Biochemist: The target is an ArnR1-like winged helix-turn-helix domain-containing protein from Methanobrevibacter: MDEKEMYEILGYIKISPYRTETLKAINNELKMPSEIAKEINISTSQVSAALSDLKKKNLVICVNEEVRKGRLYKCTDLGKEILKKI

The starting antibody Fv, numbered sequentially along each chain, is: VH: EVQLVESGGGLVQPGGSLRLSCAASGFTDSDIDMHWVRQAPGKGLEWVASIRPFESVTSYADSVKGRFTISADTSKNTAYLQMNSLRAEDTAVYYCARDAEYDPSSDSPDGYIAYWGQGTLVTVSS VL: DIQMTQSPSSLSASVGDRVTITCRASQSIDIDVAWYQQKPGKAPKLLIYSATSLQSGVPSRFSGSRSGTDFTLTISSLQPEDFATYYCQQSFLFYNEETFGQGTKVEIK

Predicted complex (target, then binder):
Amino acid sequence: MDEKEMYEILGYIKISPYRTETLKAINNELKMPSEIAKEINISTSQVSAALSDLKKKNLVICVNEEVRKGRLYKCTDLGKEILKKI
Amino acid sequence: EVQLVESGGGLVQPGGSLRLSCAASGFTDSDIDMHWVRQAPGKGLEWVASIRPFESVTSYADSVKGRFTISADTSKNTAYLQMNSLRAEDTAVYYCARDAEYDPSSDSPDGYIAYWGQGTLVTVSS
Amino acid sequence: DIQMTQSPSSLSASVGDRVTITCRASQSIDIDVAWYQQKPGKAPKLLIYSATSLQSGVPSRFSGSRSGTDFTLTISSLQPEDFATYYCQQSFLFYNEETFGQGTKVEIK
Repeated sequence: MDEKEMYEILGYIKISPYRTETLKAINNELKMPSEIAKEINISTSQVSAALSDLKKKNLVICVNEEVRKGRLYKCTDLGKEILKKI
Repeated sequence: EVQLVESGGGLVQPGGSLRLSCAASGFTDSDIDMHWVRQAPGKGLEWVASIRPFESVTSYADSVKGRFTISADTSKNTAYLQMNSLRAEDTAVYYCARDAEYDPSSDSPDGYIAYWGQGTLVTVSS
Repeated sequence: DIQMTQSPSSLSASVGDRVTITCRASQSIDIDVAWYQQKPGKAPKLLIYSATSLQSGVPSRFSGSRSGTDFTLTISSLQPEDFATYYCQQSFLFYNEETFGQGTKVEIK
């Protein structure tokens, strides 16, 4: 990934406390939206929206995409690079 | 105040189509499961379909797979049920329903329906 | 598919009676059961979630319990406003379908 793309992603993340805190809460683990919501003390719907935003930027993946309930998320390699910089 | 308002029910012939709508209000920017649950006259509750709106993850009862499609317009906070190839056994009151939001202070889990509309009647008859 | 077998299909009881309604899941579903009350011409109302947790605003005479795959709704002292049909529902985590029991109609004598 080139330097311009990295800068744009960092800006996209830093402008949103929900995106930032959601990414930090996942860290190197595998978590459900409800677990993240409990850790960062916001609603599950806010976490779920942040996860959708992060997923569009390829910072997280859902490991069980066909599941409606109990969706599990982890950081991608790119997401881990972003974590180091925030 | 949370409200769910169904519309689009009516009388339709077998083989016909109908589209139901469920407008949700009193929620802010919510990625929460929405459901259609039906009840035939004098019968019990039957789950029909569910959607997680932001990722458009859907699920269907076997009795409606291939005929019904659930969808959502997140900008309007509205869910839809497109019903095709309707049969007499699809005659029911169709309820729109929505899960409760997880509240960190109560530590209650997701995945249970807490809000219901008043229902819209679909009658499939010659 | 997960089936929820509810019994009895109907019962009659007097005000003040203890009423129990049971629901058996066809497989393990952990505690992922909800109970609903439905009065004639009305939408269902959530009573119990997670097998035993009382929904806010629901009278304390309602309670839920679990023994393996057997789930029970209890009304400790039946009141006239408890005339209704009751449904259990599985909402098993990681399972995309929802399943309701057949319902139990409670009639007040």

Structural biologist: Every structure and binding outcome here comes from computation, not experiment.

Biochemist: What do heavy-chain V57→Y and G111→E do together?

Structural biologist: Computed binding goes down sharply, and the parent stays. V57 rests against target R68, and G111 grazes target K69. The mutant cannot be placed reliably, so crowding by either larger side chain is only a guess.

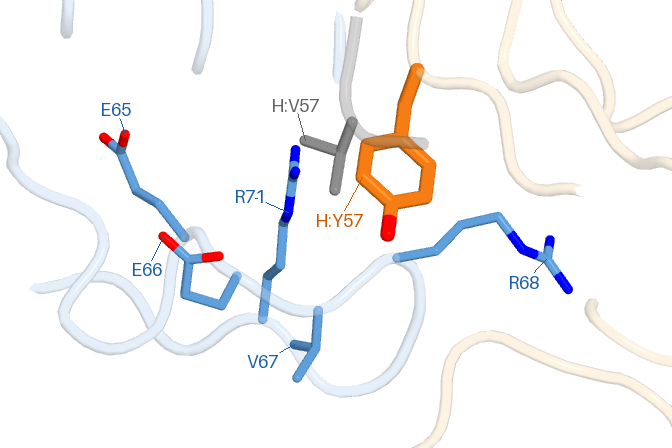
Heavy-chain V57→Y near target E66, V67 and R68, with the old side chain gray, the new one orange and target residues blue. Only one of the repeated predictions is pictured each time, with dashes for its possible hydrogen bonds; the text goes by what most predictions agree on, which may be fewer bonds.

Biochemist: And heavy-chain D31→M with light-chain S91→Y?

Structural biologist: This is a far better predicted binder and becomes the parent. Oddly, D31's hydrogen bond to target S48 and S91's backbone bond to target K69 give way to glancing contacts. However, heavy-chain S30 now bonds to target S45, and heavy-chain E55 bonds to S48, leaving target K55 and the like-charged E65. That rearrangement may explain the gain, but neither edit can be credited alone.

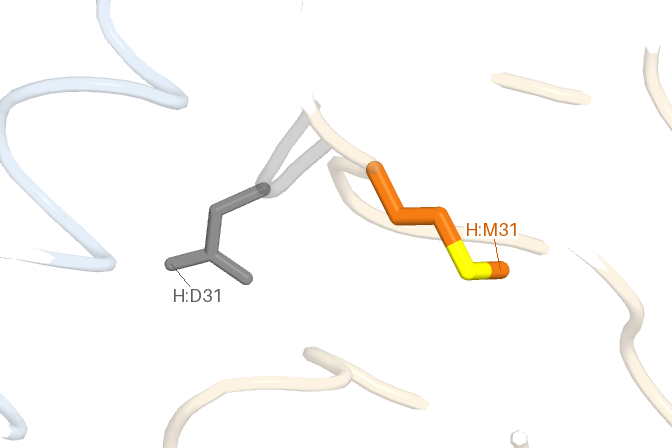
Heavy-chain D31→M, with the old binder laid onto the new pose and no target residue close enough to draw.

Biochemist: How about heavy-chain V57→H and E101→H?

Structural biologist: The mutant comes out behind in the prediction. H57 adds a hydrogen bond to target E66's backbone, but H101 trades glutamate's bonds to target S45 for contact with S43. Heavy-chain S59 also releases target R68. The losses seem to outweigh the gains.

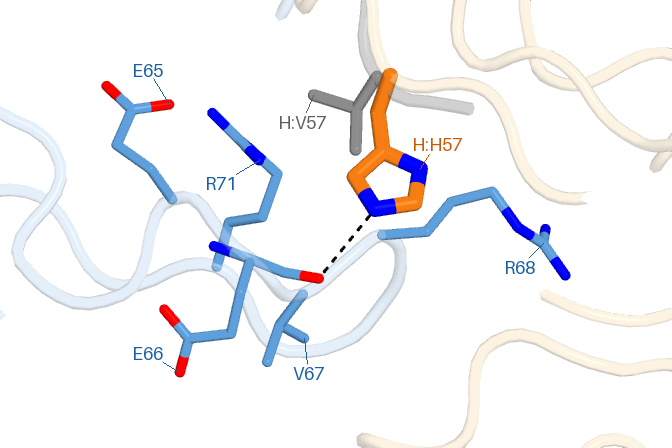
Heavy-chain V57→H near target E66, V67 and R68.

Biochemist: What about heavy-chain R52→N alone?

Structural biologist: It is expected to be a weaker binder. Arginine lies against target R68, whereas the shorter asparagine bonds to its backbone. Heavy-chain E55 leaves target S48 and returns to K55 and E65, suggesting that arginine helps position this CDR-H2 loop.

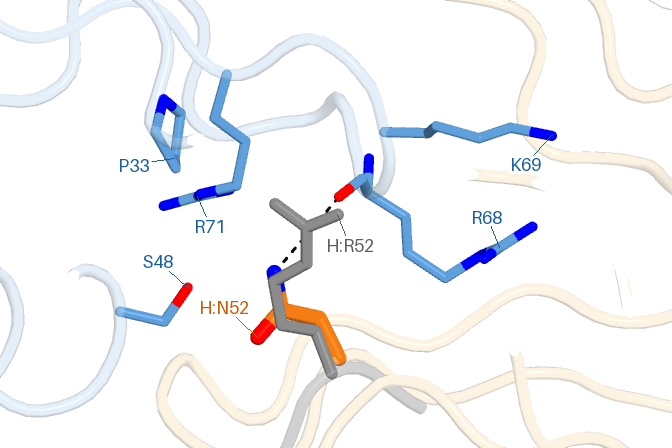
Heavy-chain R52→N near target S48, R68 and K69.

Biochemist: What happens with light-chain F94→E?

Structural biologist: It is predicted to destabilize the complex greatly. F94, in CDR-L3, lies against target G70 and makes a backbone-to-backbone hydrogen bond with K69. Glutamate keeps no lasting contact, so this spot apparently favors a ring over an acid, despite the nearby lysine.

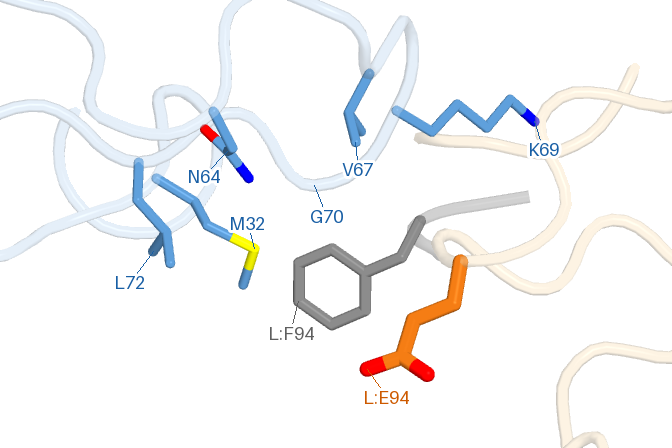
Light-chain F94→E near target M32, K69 and G70.

Biochemist: And heavy-chain F54→L with D99→N?

Structural biologist: Computed binding goes down steeply. In the parent, F54 covers S48 and A49 on a target helix, and D99 forms a salt bridge with target K69. The edits remove a ring and a charge, but without a trustworthy model of the complex, either could be responsible.

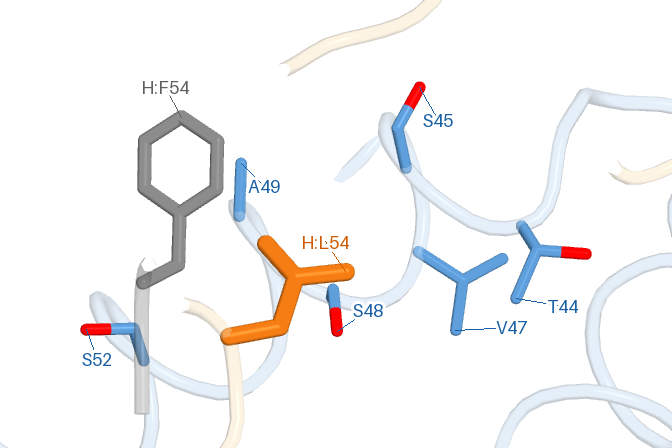
Heavy-chain F54→L laid onto the parent's pose, near target S48, A49 and S52.

Biochemist: How does heavy-chain M31→T fare?

Structural biologist: It is a much poorer predicted binder. Both residues only brush target S45, and threonine also skims S48, so direct contacts explain little. Heavy-chain S30, E55 and E101 each lose hydrogen bonding to that helix, suggesting that position 31 influences how the surrounding loops sit.

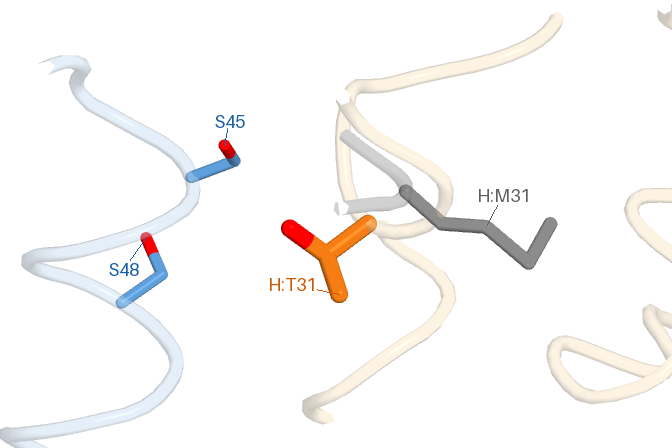
Heavy-chain M31→T near target S45 and S48.

Biochemist: What about heavy-chain E101→D?

Structural biologist: It comes out far ahead in the prediction and is the new parent. This CDR-H3 aspartate keeps glutamate's hydrogen bonds to target S45, nestles against it and also bonds to the T44 backbone. Exposed backbone NH groups at a helix's start suit a carboxylate, and the shorter side chain probably positions it better.

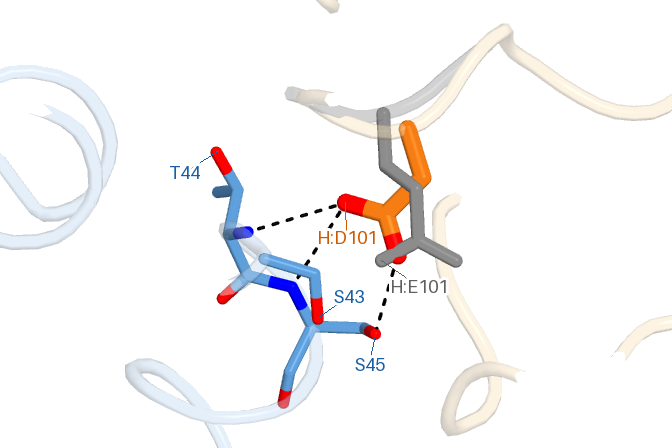
Heavy-chain E101→D near target S43, T44 and S45.

Biochemist: And heavy-chain D101→R with light-chain Y91→G?

Structural biologist: The mutant is expected to be a much weaker binder. R101 merely leans on target T44, losing aspartate's hydrogen bonds, while G91 gains a backbone bond to target K69. Arginine is poorly suited to accepting bonds from the helix, though removing the tyrosine may also hurt.

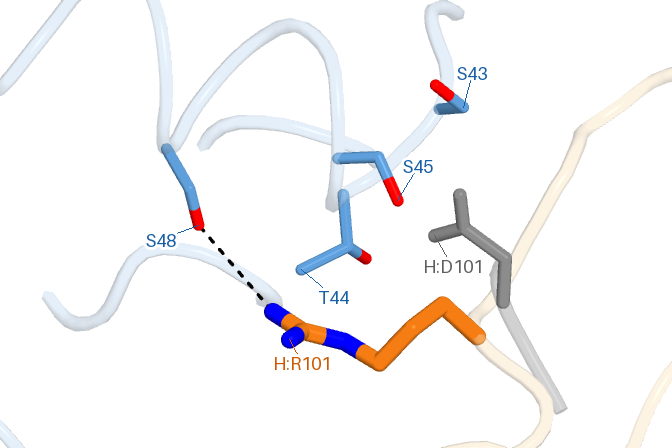
Heavy-chain D101→R near target S43, T44 and S45.

Biochemist: What does heavy-chain G111→N do?

Structural biologist: Computed binding goes down heavily. The parent's G111 bonds to target K69 through its backbone, while the mutant's placement is uncertain. As with the earlier glutamate, there may be no room for a side chain, or the loop may need glycine's flexibility.

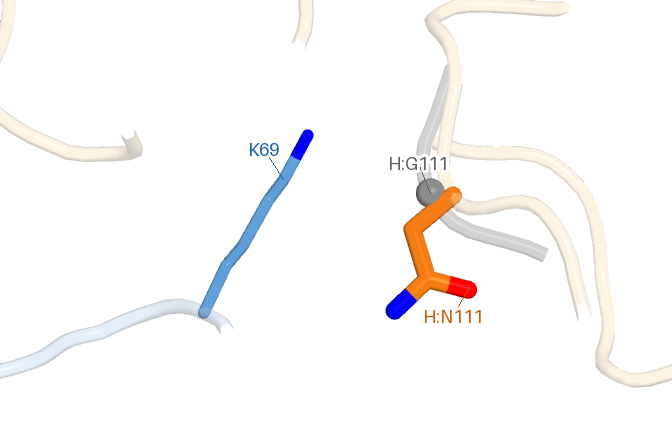
Heavy-chain G111→N laid onto the parent's pose, near target K69.

Biochemist: And heavy-chain S59→G?

Structural biologist: Predicted binding is about the same, so the parent stays. Serine's hydrogen bond to target R68 disappears with nothing in its place. It seems dispensable, perhaps because heavy-chain D33 and light-chain E98 already pair with that arginine.

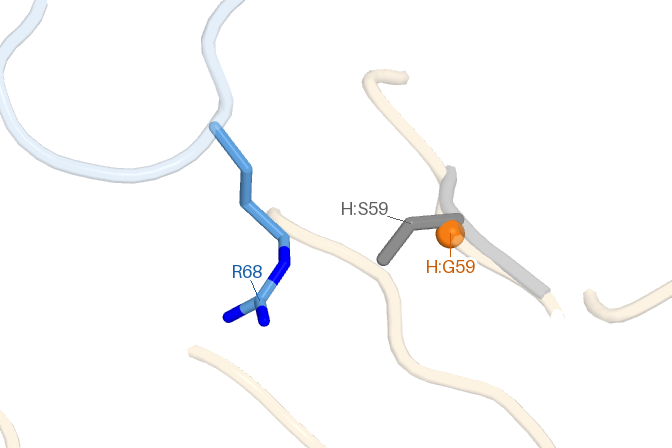
Heavy-chain S59→G near target R68.

Biochemist: How about heavy-chain P104→S?

Structural biologist: The mutant comes out level in the prediction and is not kept. Proline rests on target N41 and I42. Serine gives up I42 but bonds to N41's backbone, apparently an even trade.

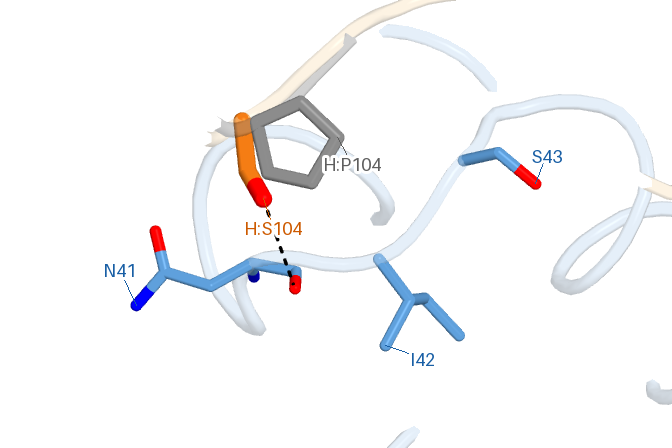
Heavy-chain P104→S near target N41, I42 and S43.

Biochemist: And light-chain F94→W?

Structural biologist: Computed binding hardly moves, so phenylalanine stays. The larger ring reaches target M32 and L72 as well as G70. It loses the backbone bond to target K69, while light-chain L93 gains one to G70. Either aromatic seems to suit this patch.

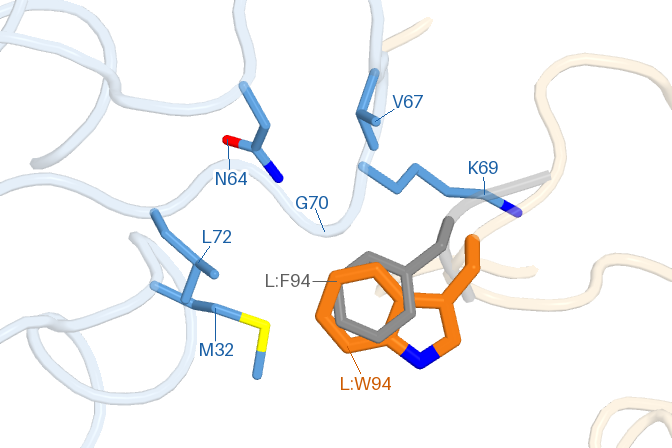
Light-chain F94→W near target M32, G70 and L72.

Biochemist: What about heavy-chain D107→T with D110→E?

Structural biologist: The pair is predicted to destabilize the complex strongly. T107 loses aspartate's salt bridge with target K38, and the longer E110 bonds to target S34 instead of T44. Lost charge pairing and altered reach are both plausible causes.

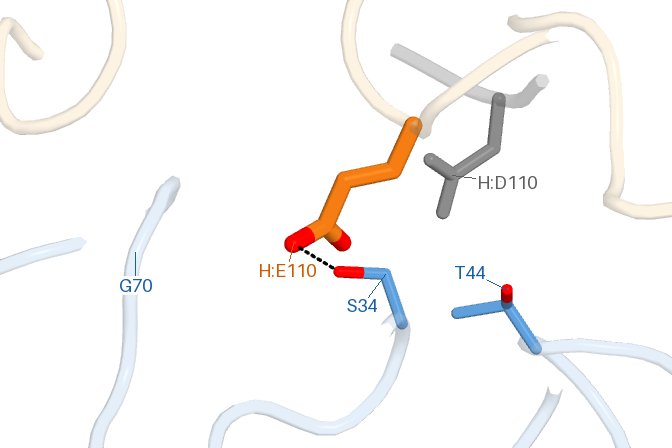
Heavy-chain D110→E near target S34, T44 and G70.

Biochemist: How does light-chain N96→W do?

Structural biologist: It comes out far behind in the prediction. N96 hydrogen-bonds to the backbone of target E66 and R68, whereas tryptophan only lies against R68. The exposed backbone of this target loop probably needs a small polar partner.

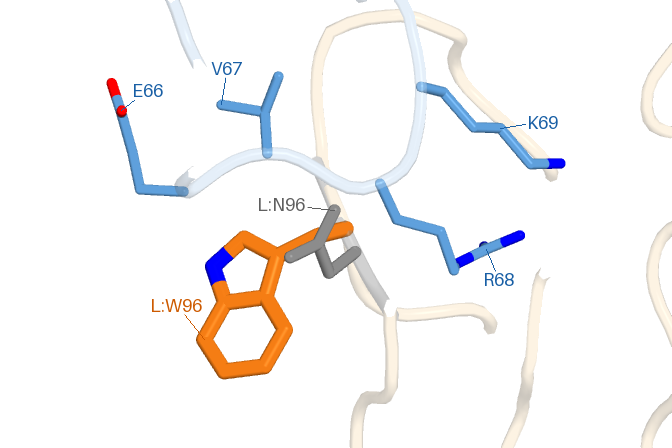
Light-chain N96→W near target E66, V67 and R68.

Biochemist: And heavy-chain F54→A with D101→S?

Structural biologist: This is a far poorer predicted binder. A54 loses target A49, though its backbone bonds to S52. S101 keeps the bonds to the target's T44 and S45 backbone, but loses the charge and the bond to S45's side chain. Either edit could account for the drop.

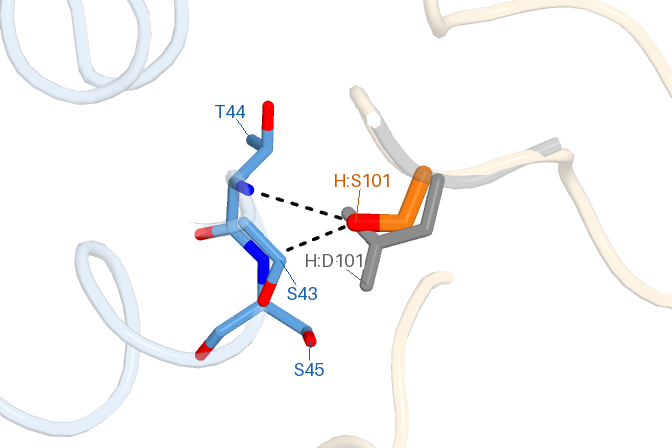
Heavy-chain D101→S near target S43, T44 and S45.

Biochemist: What about heavy-chain E55→S with light-chain F94→S?

Structural biologist: A much weaker binder is expected, and the parent stays. E55 bonds to target S48 and lies against R71, while F94 covers target G70. The mutant has no dependable modelled position, so the cause is unclear, though the drop fits the earlier cost of losing F94's ring.

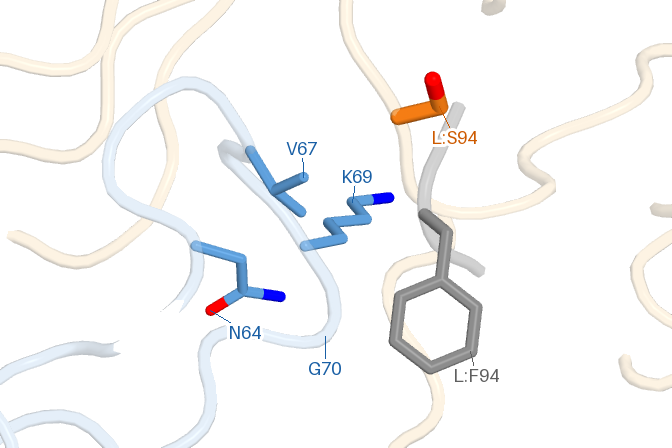
Light-chain F94→S laid onto the parent's pose, near target V67, K69 and G70.

Biochemist: Which design is best overall?

Structural biologist: The one carrying heavy-chain D31→M and E101→D with light-chain S91→Y. It is a far better predicted binder than the start, with a confidently modelled interface: VH: EVQLVESGGGLVQPGGSLRLSCAASGFTDSMIDMHWVRQAPGKGLEWVASIRPFESVTSYADSVKGRFTISADTSKNTAYLQMNSLRAEDTAVYYCARDADYDPSSDSPDGYIAYWGQGTLVTVSS VL: DIQMTQSPSSLSASVGDRVTITCRASQSIDIDVAWYQQKPGKAPKLLIYSATSLQSGVPSRFSGSRSGTDFTLTISSLQPEDFATYYCQQYFLFYNEETFGQGTKVEIK

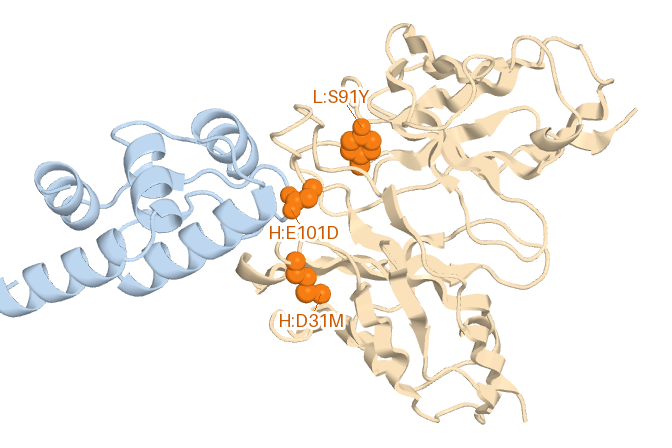
The final complex, with the target pale blue, the binder pale orange and side chains that differ from the start as orange spheres.

Biochemist: So what does this target want from a binder?

Structural biologist: The predictions favor gripping both the helix beginning at target T44 and the loop around R68 and K69. At the helix, they favor a short acid at heavy-chain 101, with methionine over threonine at 31 and arginine over asparagine at 52. At the loop, they favor an aromatic at light-chain 94, a small polar asparagine at light-chain 96 and glycine at heavy-chain 111. Heavy-chain D33 and light-chain E98 complement the loop's positive charge, though neither is tested.

Heavy-chain V57, F54, E55, D99, D107 and D110 look worth keeping, but that evidence comes only from paired edits. Heavy-chain 59 and 104 tolerate the small replacements tried. The predictions argue against an acid at light-chain 94, bulk at light-chain 96 or heavy-chain 111, and probably a positive charge at heavy-chain 101.